The starting design was a 77-residue minibinder that lay with two helices against a phosphoesterase from Eubacteriales, covering a surface of strands and loops. All structures and effects described here were predicted by a structural model and, though plausible, have not been checked by experiment.

Target sequence: MIGLISDTHGLLREEVVYNLSNCNLIIHTGDIGKIEVIEGLEKIAKVEFIRGNCDKDKSIAKDEKIIDIYNIRIYLVHDISKVNIDLKEENIDIVVYGHSHKSNIYEDKGILYINPGSVGPRRFNLPISMAKLKRLDNERCYDSLELIDKNIYRYKYYEVEFISIVI

Starting design: QARFARAGASDEDVEDFEHLLEELRIQARRMDPSSPFAREQVLRNLRELYRWARELFGDDAERFREAFREILRRALQ

The predicted pose of the binder on its target:
């Protein structure tokens, strides 16, 4: 189970920590705010993280990253408008991003795009939102992005669950 | 202490809202035009952003009109 979070802006909510408790990897796509957020997340699982536009110290992380886990090649970028690589040439399966604070999921040319939303301070009455990603083993391959339930999506061998934090 | 409830009308709020519109513009540009599912996702997001713009900015939401029209046009082709 991979936890997907973004845009904490220095706030690590207890409800987020609880929902990440079954994850063995946490991905944070930027606008961390304070390093204490990463330190708190590291108590749960390994954290892969990148900088966002509000993270001024360039020494804490890269602006983008490619990771390989469960035979999934994942590209991390904070701002989807700043993609500067050839996703198909790099064999990217999933793009995880943030920045807008709005949860979103869509597929284009075999690549799945996921914005987990923001778990930081509320903006524009947007839900406080995170996501979880897992690989579906020995299950049906989904040729199209499908909504299985009101907050669960499947594509190929991936399942993505969006979690709204009620405060 | 009370929150800064009036933040929804600041220059920062306009800039942040423009980021939401840019994300949706990119999704609409990437959209498979033959997919009703992809089109409905763009249209649902567009309706939601339009509602929020009206709630947050009132009449000043008119500043986003051309952006909304462009995204709608791409979704409907």
């Amino acid at each position: 189970m991979i936890g997907l979070i973004s845009d904490t802006h220095g706030l690590l909510r207890e409800e987020v920590v609880y929902n990440l408790s079954n994850c063995n990897l946490i991905i944070h796509t930027g606008d961390i705010g304070k390093i204490e957020v990463i330190e708190g997340l590291e108590k749960i699982a390994k954290v892969e993280f990148i900088r966002g536009n509000c993270d001024k110290d360039k020494s804490i992380a890269k602006d983008e990253k490619i990771i390989d886990i469960y035979n999934i090649r994942i590209y991390l970028v904070h701002d989807i408008s700043k993609v500067n690589i050839d996703l198909k040439e790099e064999n990217i399966d999933i793009v995880v991003y943030g920045h807008s604070h709005k949860s979103n999921i869509y597929e284009d040319k075999g690549i799945l795009y996921i914005n987990p939303g923001s778990v930081g301070p509320r903006r524009f009455n947007l839900p406080i939102s995170m996501a979880k990603l897992k690989r579906l083993d020995n299950e049906r391959c989904y040729d199209s992005l499908e909504l299985i339930d009101k907050n669960i999506y499947r594509y190929k061998y991936y399942e993505v669950e969006f979690i709204s934090i009620v405060i | 202490q009370a929150r800064f409830a009036r933040a929804g009308a600041s220059d920062e709020d306009v800039e942040d809202f423009e980021h939401l519109l840019e994300e949706l513009r990119i999704q609409a540009r990437r959209m498979d035009p033959s997919s009703p599912f992809a089109r409905e996702q763009v249209l649902r997001n567009l309706r939601e952003l339009y509602r929020w713009a009206r709630e947050l900015f009132g009449d000043d939401a008119e500043r986003f009109r051309e952006a909304f029209r462009e995204i709608l046009r791409r979704a409907l082709q």

On the binder's first helix, D13 and D16 formed salt bridges with target R123 and rested against the neighbouring F124. Binder H19, L20 and E23 followed the target loop from Y97 to K102, binder I26 met target I80 and S81, and binder Q27 and R30 hydrogen-bonded to target N104 and Y106, respectively.

On the second helix, binder F37 touched target L145, while binder Q41, N45 and E48 made polar contacts along the target from K102 to I105. Binder W52 lay against target K102 and L126, and binder L56 against target F124. This design was the first reference. Each new design carried replacements in the binder and was compared with the reference, meaning the best design up to that point.

The first design changed I to A at position 26 and ranked far lower. The isoleucine had bridged target I80 and S81, and the alanine variant could not be placed reliably on the target. A methyl group was probably too small to cover the same patch.

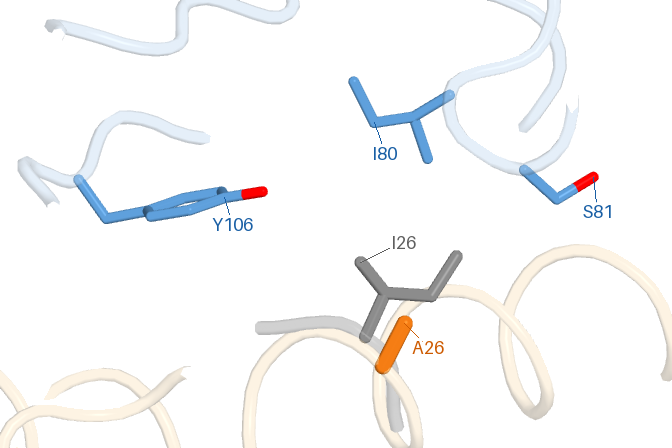
I to A at position 26, overlaid on the reference pose near target I80, S81 and Y106, with the old side chain gray, the new one orange and target residues blue. Each close-up shows one of several predicted models, with close polar atoms joined by dashes; the description keeps to bonds found in a majority of the models.

With E to Y at position 23 and R to V at position 30, predicted binding was greatly reduced. Binder E23 had hydrogen-bonded to target Y97 and S100, and binder R30 had bonded to target Y106 while lying against D108 and Y113. No dependable pose emerged. Tyrosine may have been too bulky and valine has no side-chain hydrogen-bond donor, but their effects could not be separated.

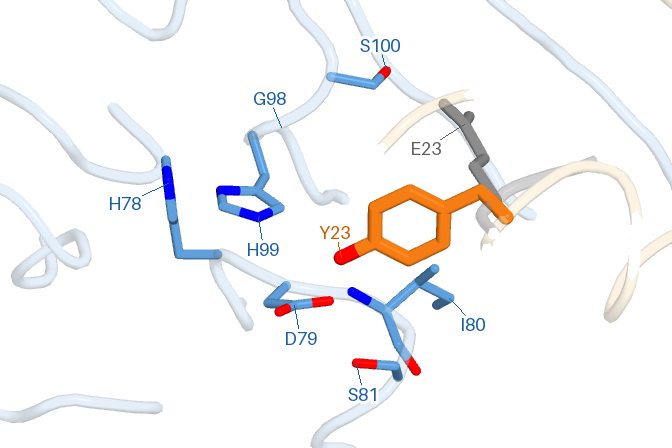
E to Y at position 23, overlaid on the reference pose beside target H78 to S81 and G98 to S100.

Predicted affinity decreased sharply with E to A at position 23 and Q to A at position 41. These replacements removed the glutamate's bonds to target Y97 and S100 and the glutamine's bond to the backbone of target I105. The binder's placement became uncertain, plausibly because both helices lost a polar anchor at once.

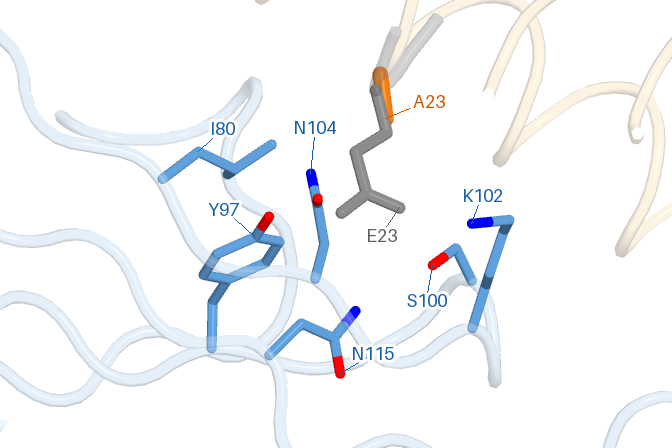
E to A at position 23, overlaid on the reference pose near target Y97, S100, N104 and N115.

The next design combined D to L at position 13 with Q to F at position 27, and it ranked far below the reference. Leucine could not keep the aspartate's salt bridge to target R123, nor phenylalanine the glutamine's hydrogen bond to target N104. Either loss may have mattered, and the pose was too uncertain to show any nonpolar contacts gained in exchange.

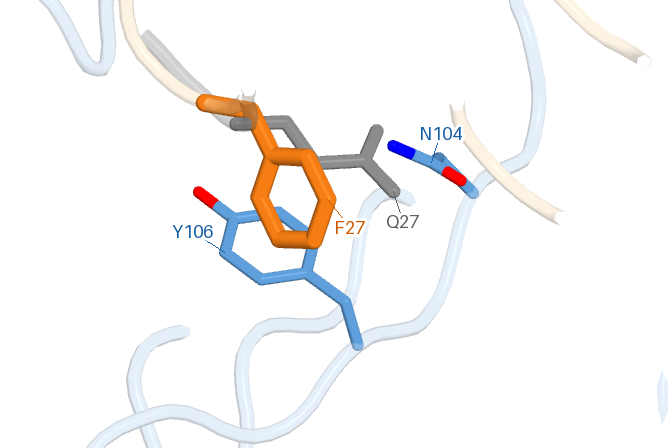
Q to F at position 27, overlaid on the reference pose next to target N104 and Y106.

Changing I to H at position 26 and N to E at position 45 strongly reduced predicted binding. Histidine put a polar ring where isoleucine had met target I80 and S81. Glutamate might have paired with target K102, but it lacked the hydrogen-bond donor of the asparagine, which had bonded to both K102 and N104. Without a trustworthy pose, the cause remained open.

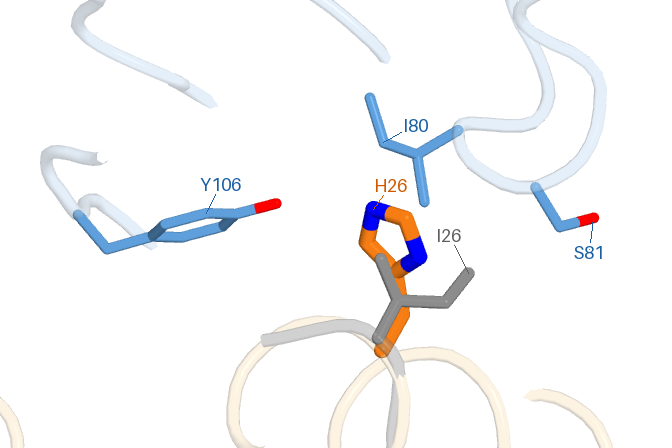
I to H at position 26, with target I80, S81 and Y106.

A design carrying E to S at position 22 and L to F at position 49 ranked lower. Binder E22 had only grazed target S81, and binder L49 had made no persistent contact, yet the variant had no well-defined placement. The original contacts did not explain this result.

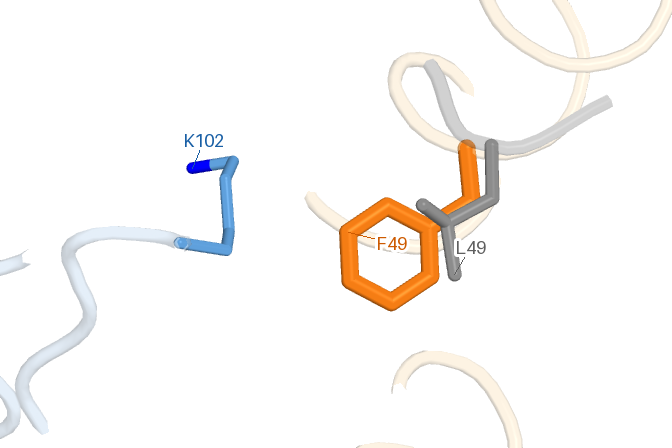
L to F at position 49, with target K102.

When I to L at position 26 was tried alone, predicted affinity decreased steeply. Leucine matches isoleucine in size and hydrophobicity but branches one carbon farther from the backbone, and the variant found no reliable pose. Together with the alanine and histidine designs, this suggested that the patch at target I80 and S81 was sensitive to side-chain shape as well as nonpolar character.

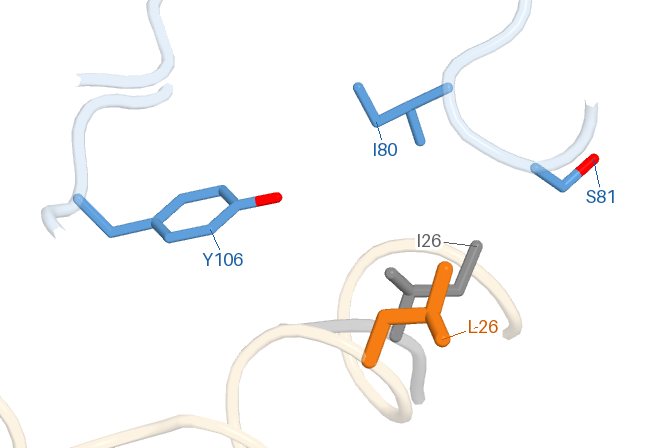
I to L at position 26, with target I80, S81 and Y106.

The replacement of S to K at position 35 improved predicted binding. The serine, in the loop between the two helices, had made no lasting contact, whereas lysine reached target E107 and formed a salt bridge. Its length and positive charge appeared to extend the interface without giving up an existing contact. This design became the reference, and K35 was carried forward.

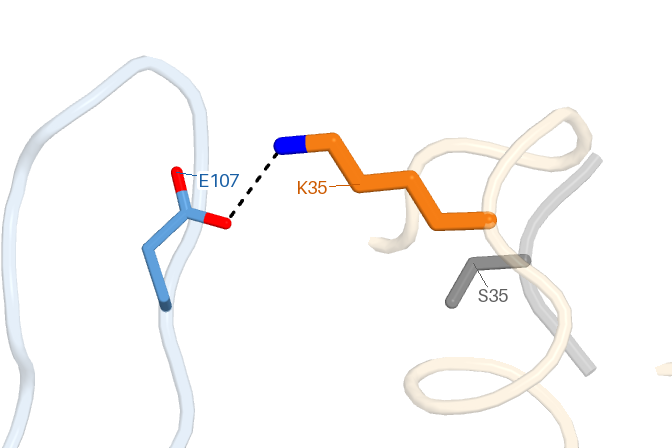
S to K at position 35, with target E107.

On that background, N to T at position 45 left predicted binding essentially unchanged. The asparagine's hydrogen bond to target N104 disappeared, and threonine only brushed target K102. Elsewhere, binder E23 settled against target S100, while binder L49 lost a contact it had made with target K102 in the reference. The N104 bond thus seemed dispensable or compensated here, but the replacement was not kept.

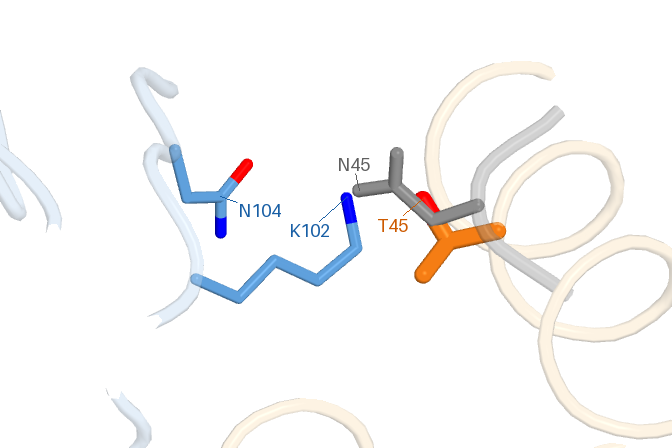
N to T at position 45, with target K102 and N104.

Pairing H to S at position 19 with E to N at position 23 gave a design that ranked lower. Serine still lay against target H99, as histidine had. The shorter, neutral asparagine touched target I80 and no longer bonded to Y97 and S100. Position 23 was therefore the likelier cause, although it was never changed alone.

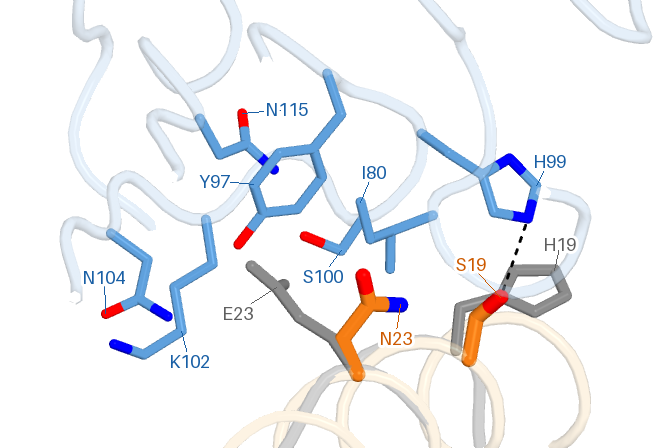
E to N at position 23 and H to S at position 19, with target I80, Y97, H99 and S100.

With D to T at position 16 and L to V at position 20, predicted affinity increased. The aspartate had formed a salt bridge with target R123 and touched F124, whereas threonine hydrogen-bonded to R123 and lay along it. Valine kept the leucine's contact with target K102 but not those with S100 and F124.

Neighbouring contacts shifted too. Binder E12 met target R123, binder H19 met target S100, and binder L49 left target K102. Binder D13 exchanged its salt bridge to target R123 for a hydrogen bond to the F124 backbone. The smaller side chains may have let the first helix sit more snugly, though neither could be credited alone. Both were kept in the new reference.

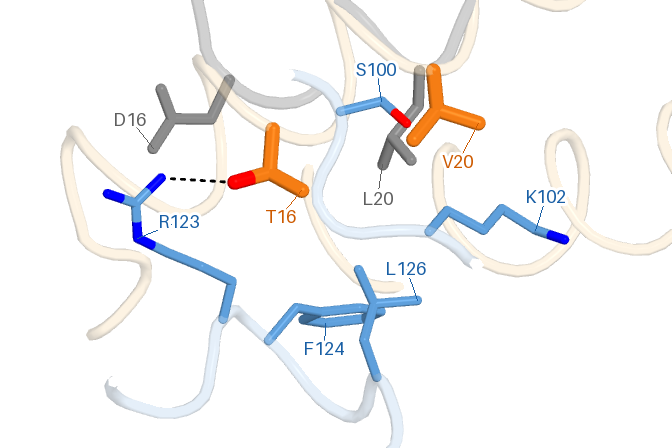
L to V at position 20 and D to T at position 16, with target S100, K102, R123 and F124.

The design with M to Y at position 31 and L to V at position 56 ranked far lower. In the binder loop, methionine had skimmed target D108, and tyrosine found no stable partner. Valine still touched target F124, but binder E55 no longer did. New contacts from binder V20 to target S100 and from binder E23 to target N104 evidently did not compensate. These modest shifts did not account for so large a drop.

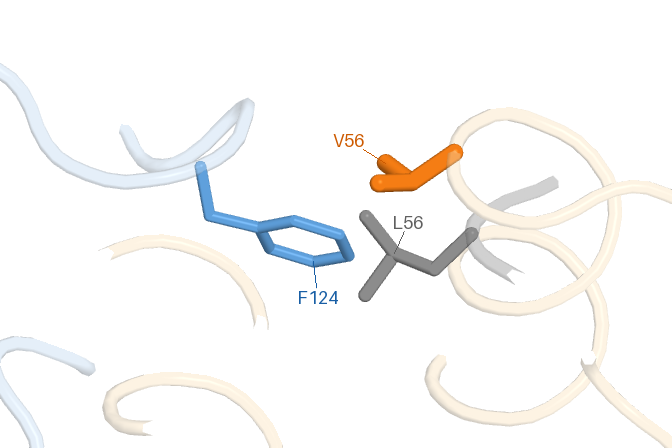
L to V at position 56, with target F124.

Next came Q to L at position 41 with W to D at position 52, and predicted binding was improved. Leucine gave up the glutamine's bond to the backbone of target I105 and rested against Y106. The tryptophan had spread over target K102, F124 and L126, whereas aspartate stayed against F124 and added a hydrogen bond to N125.

Binder T16 and F17 also gained contact with target F124, as did binder V20 with target S100, while binder E55 lost its contact with F124. Removing the bulky ring may have let that target loop approach the first helix, but the new nonpolar contact at position 41 could equally have contributed. The design became the reference with both replacements.

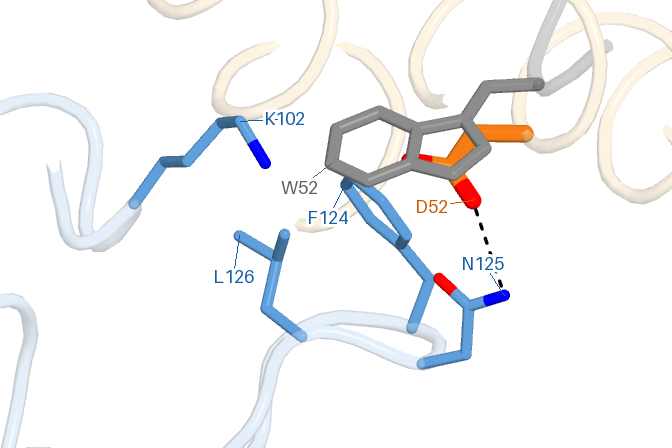
W to D at position 52, with target K102, F124, N125 and L126.

After Q to S at position 27 and R to F at position 30, predicted affinity decreased greatly. Serine remained against target Y106 but lacked the glutamine's bond to N104. Phenylalanine touched target D108 but lost the arginine's bond to Y106 and its contact with Y113. Simple contact with these strands was apparently a poor substitute for long side chains able to hydrogen-bond.

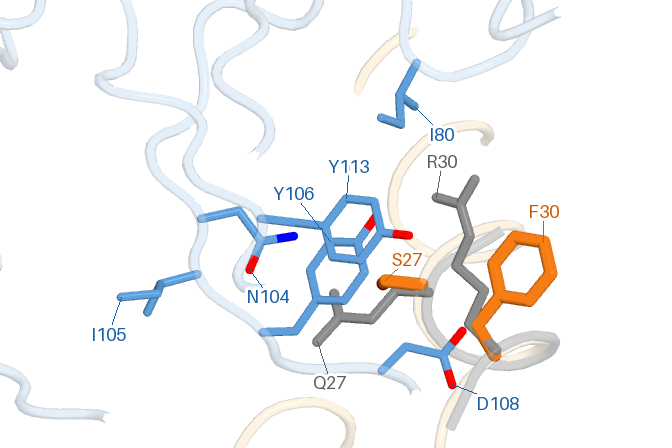
R to F at position 30 and Q to S at position 27, with target N104, Y106, D108 and Y113.

Combining N to L at position 45 with E to K at position 55 sharply reduced predicted binding. In the reference, these positions had hydrogen-bonded to target N104 and N125, respectively, and both new side chains made only glancing contact. Binder T16 and F17 also parted from target F124, and binder F37 from target E146. Since threonine at position 45 had earlier shed the N104 bond without penalty, the likelier causes were leucine's nonpolar bulk or the charge reversal at position 55.

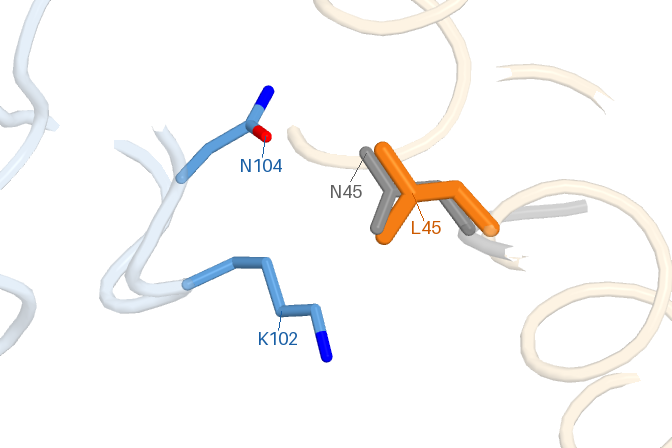
N to L at position 45, with target K102 and N104.

A design with E to K at position 12 and L to D at position 56 ranked below the reference. Lysine still lay against target R123 but brought like charges together, and binder T16 lost its hydrogen bond to that arginine. Aspartate placed a charge against the nonpolar ring of target F124. Either mismatch could have outweighed the added contacts of binder L49 and F57 with target F124, and of binder D52 with target N125.

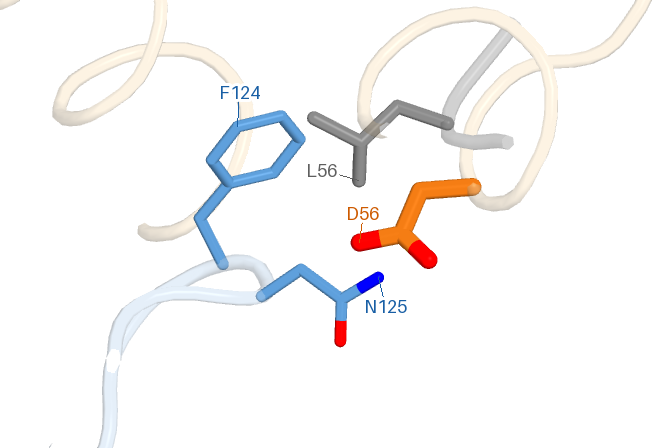
L to D at position 56, with target F124 and N125.

The best design overall carried D to T at position 16, L to V at position 20, S to K at position 35, Q to L at position 41 and W to D at position 52. It ranked far higher than the starting design, and its interface was predicted with confidence.

Final design: QARFARAGASDEDVETFEHVLEELRIQARRMDPSKPFARELVLRNLRELYRDARELFGDDAERFREAFREILRRALQ

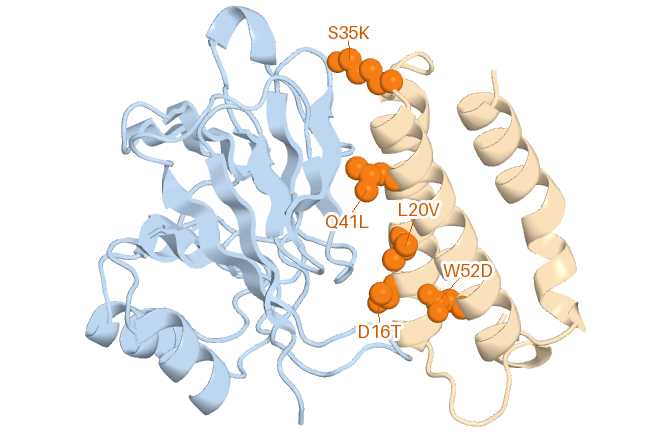
The final complex, with the target pale blue, the binder pale orange and the side chains that differ from the start as orange spheres.

Taken together, the predictions favored a first helix with isoleucine at position 26 against target I80 and S81, flanked by long polar side chains. In the final complex, binder E23 bonded to target S100 and N115, binder Q27 to target N104, and binder R30 to target Y106. The predictions also favored a positive charge at position 35 facing target E107. Nonpolar binder F37 covered target L145 to L147 and Y153, and acidic binder E48 paired with target K102, although neither was varied.

On the evidence of paired replacements, the predictions favored leucine at position 41 against target Y106 and compact side chains near target K102 and the R123 to N125 loop, namely binder T16, V20 and D52. Binder F17 and L56 gave target F124 nonpolar neighbours, and binder E55 bonded to target N125. The clearest change to avoid was shrinking or reshaping position 26. Designs also ranked lower when they removed the hydrogen-bonding groups at positions 23, 27 and 30 or shortened their reach, or included lysine at position 12 or 55, leucine at position 45, or a smaller or charged residue at position 56.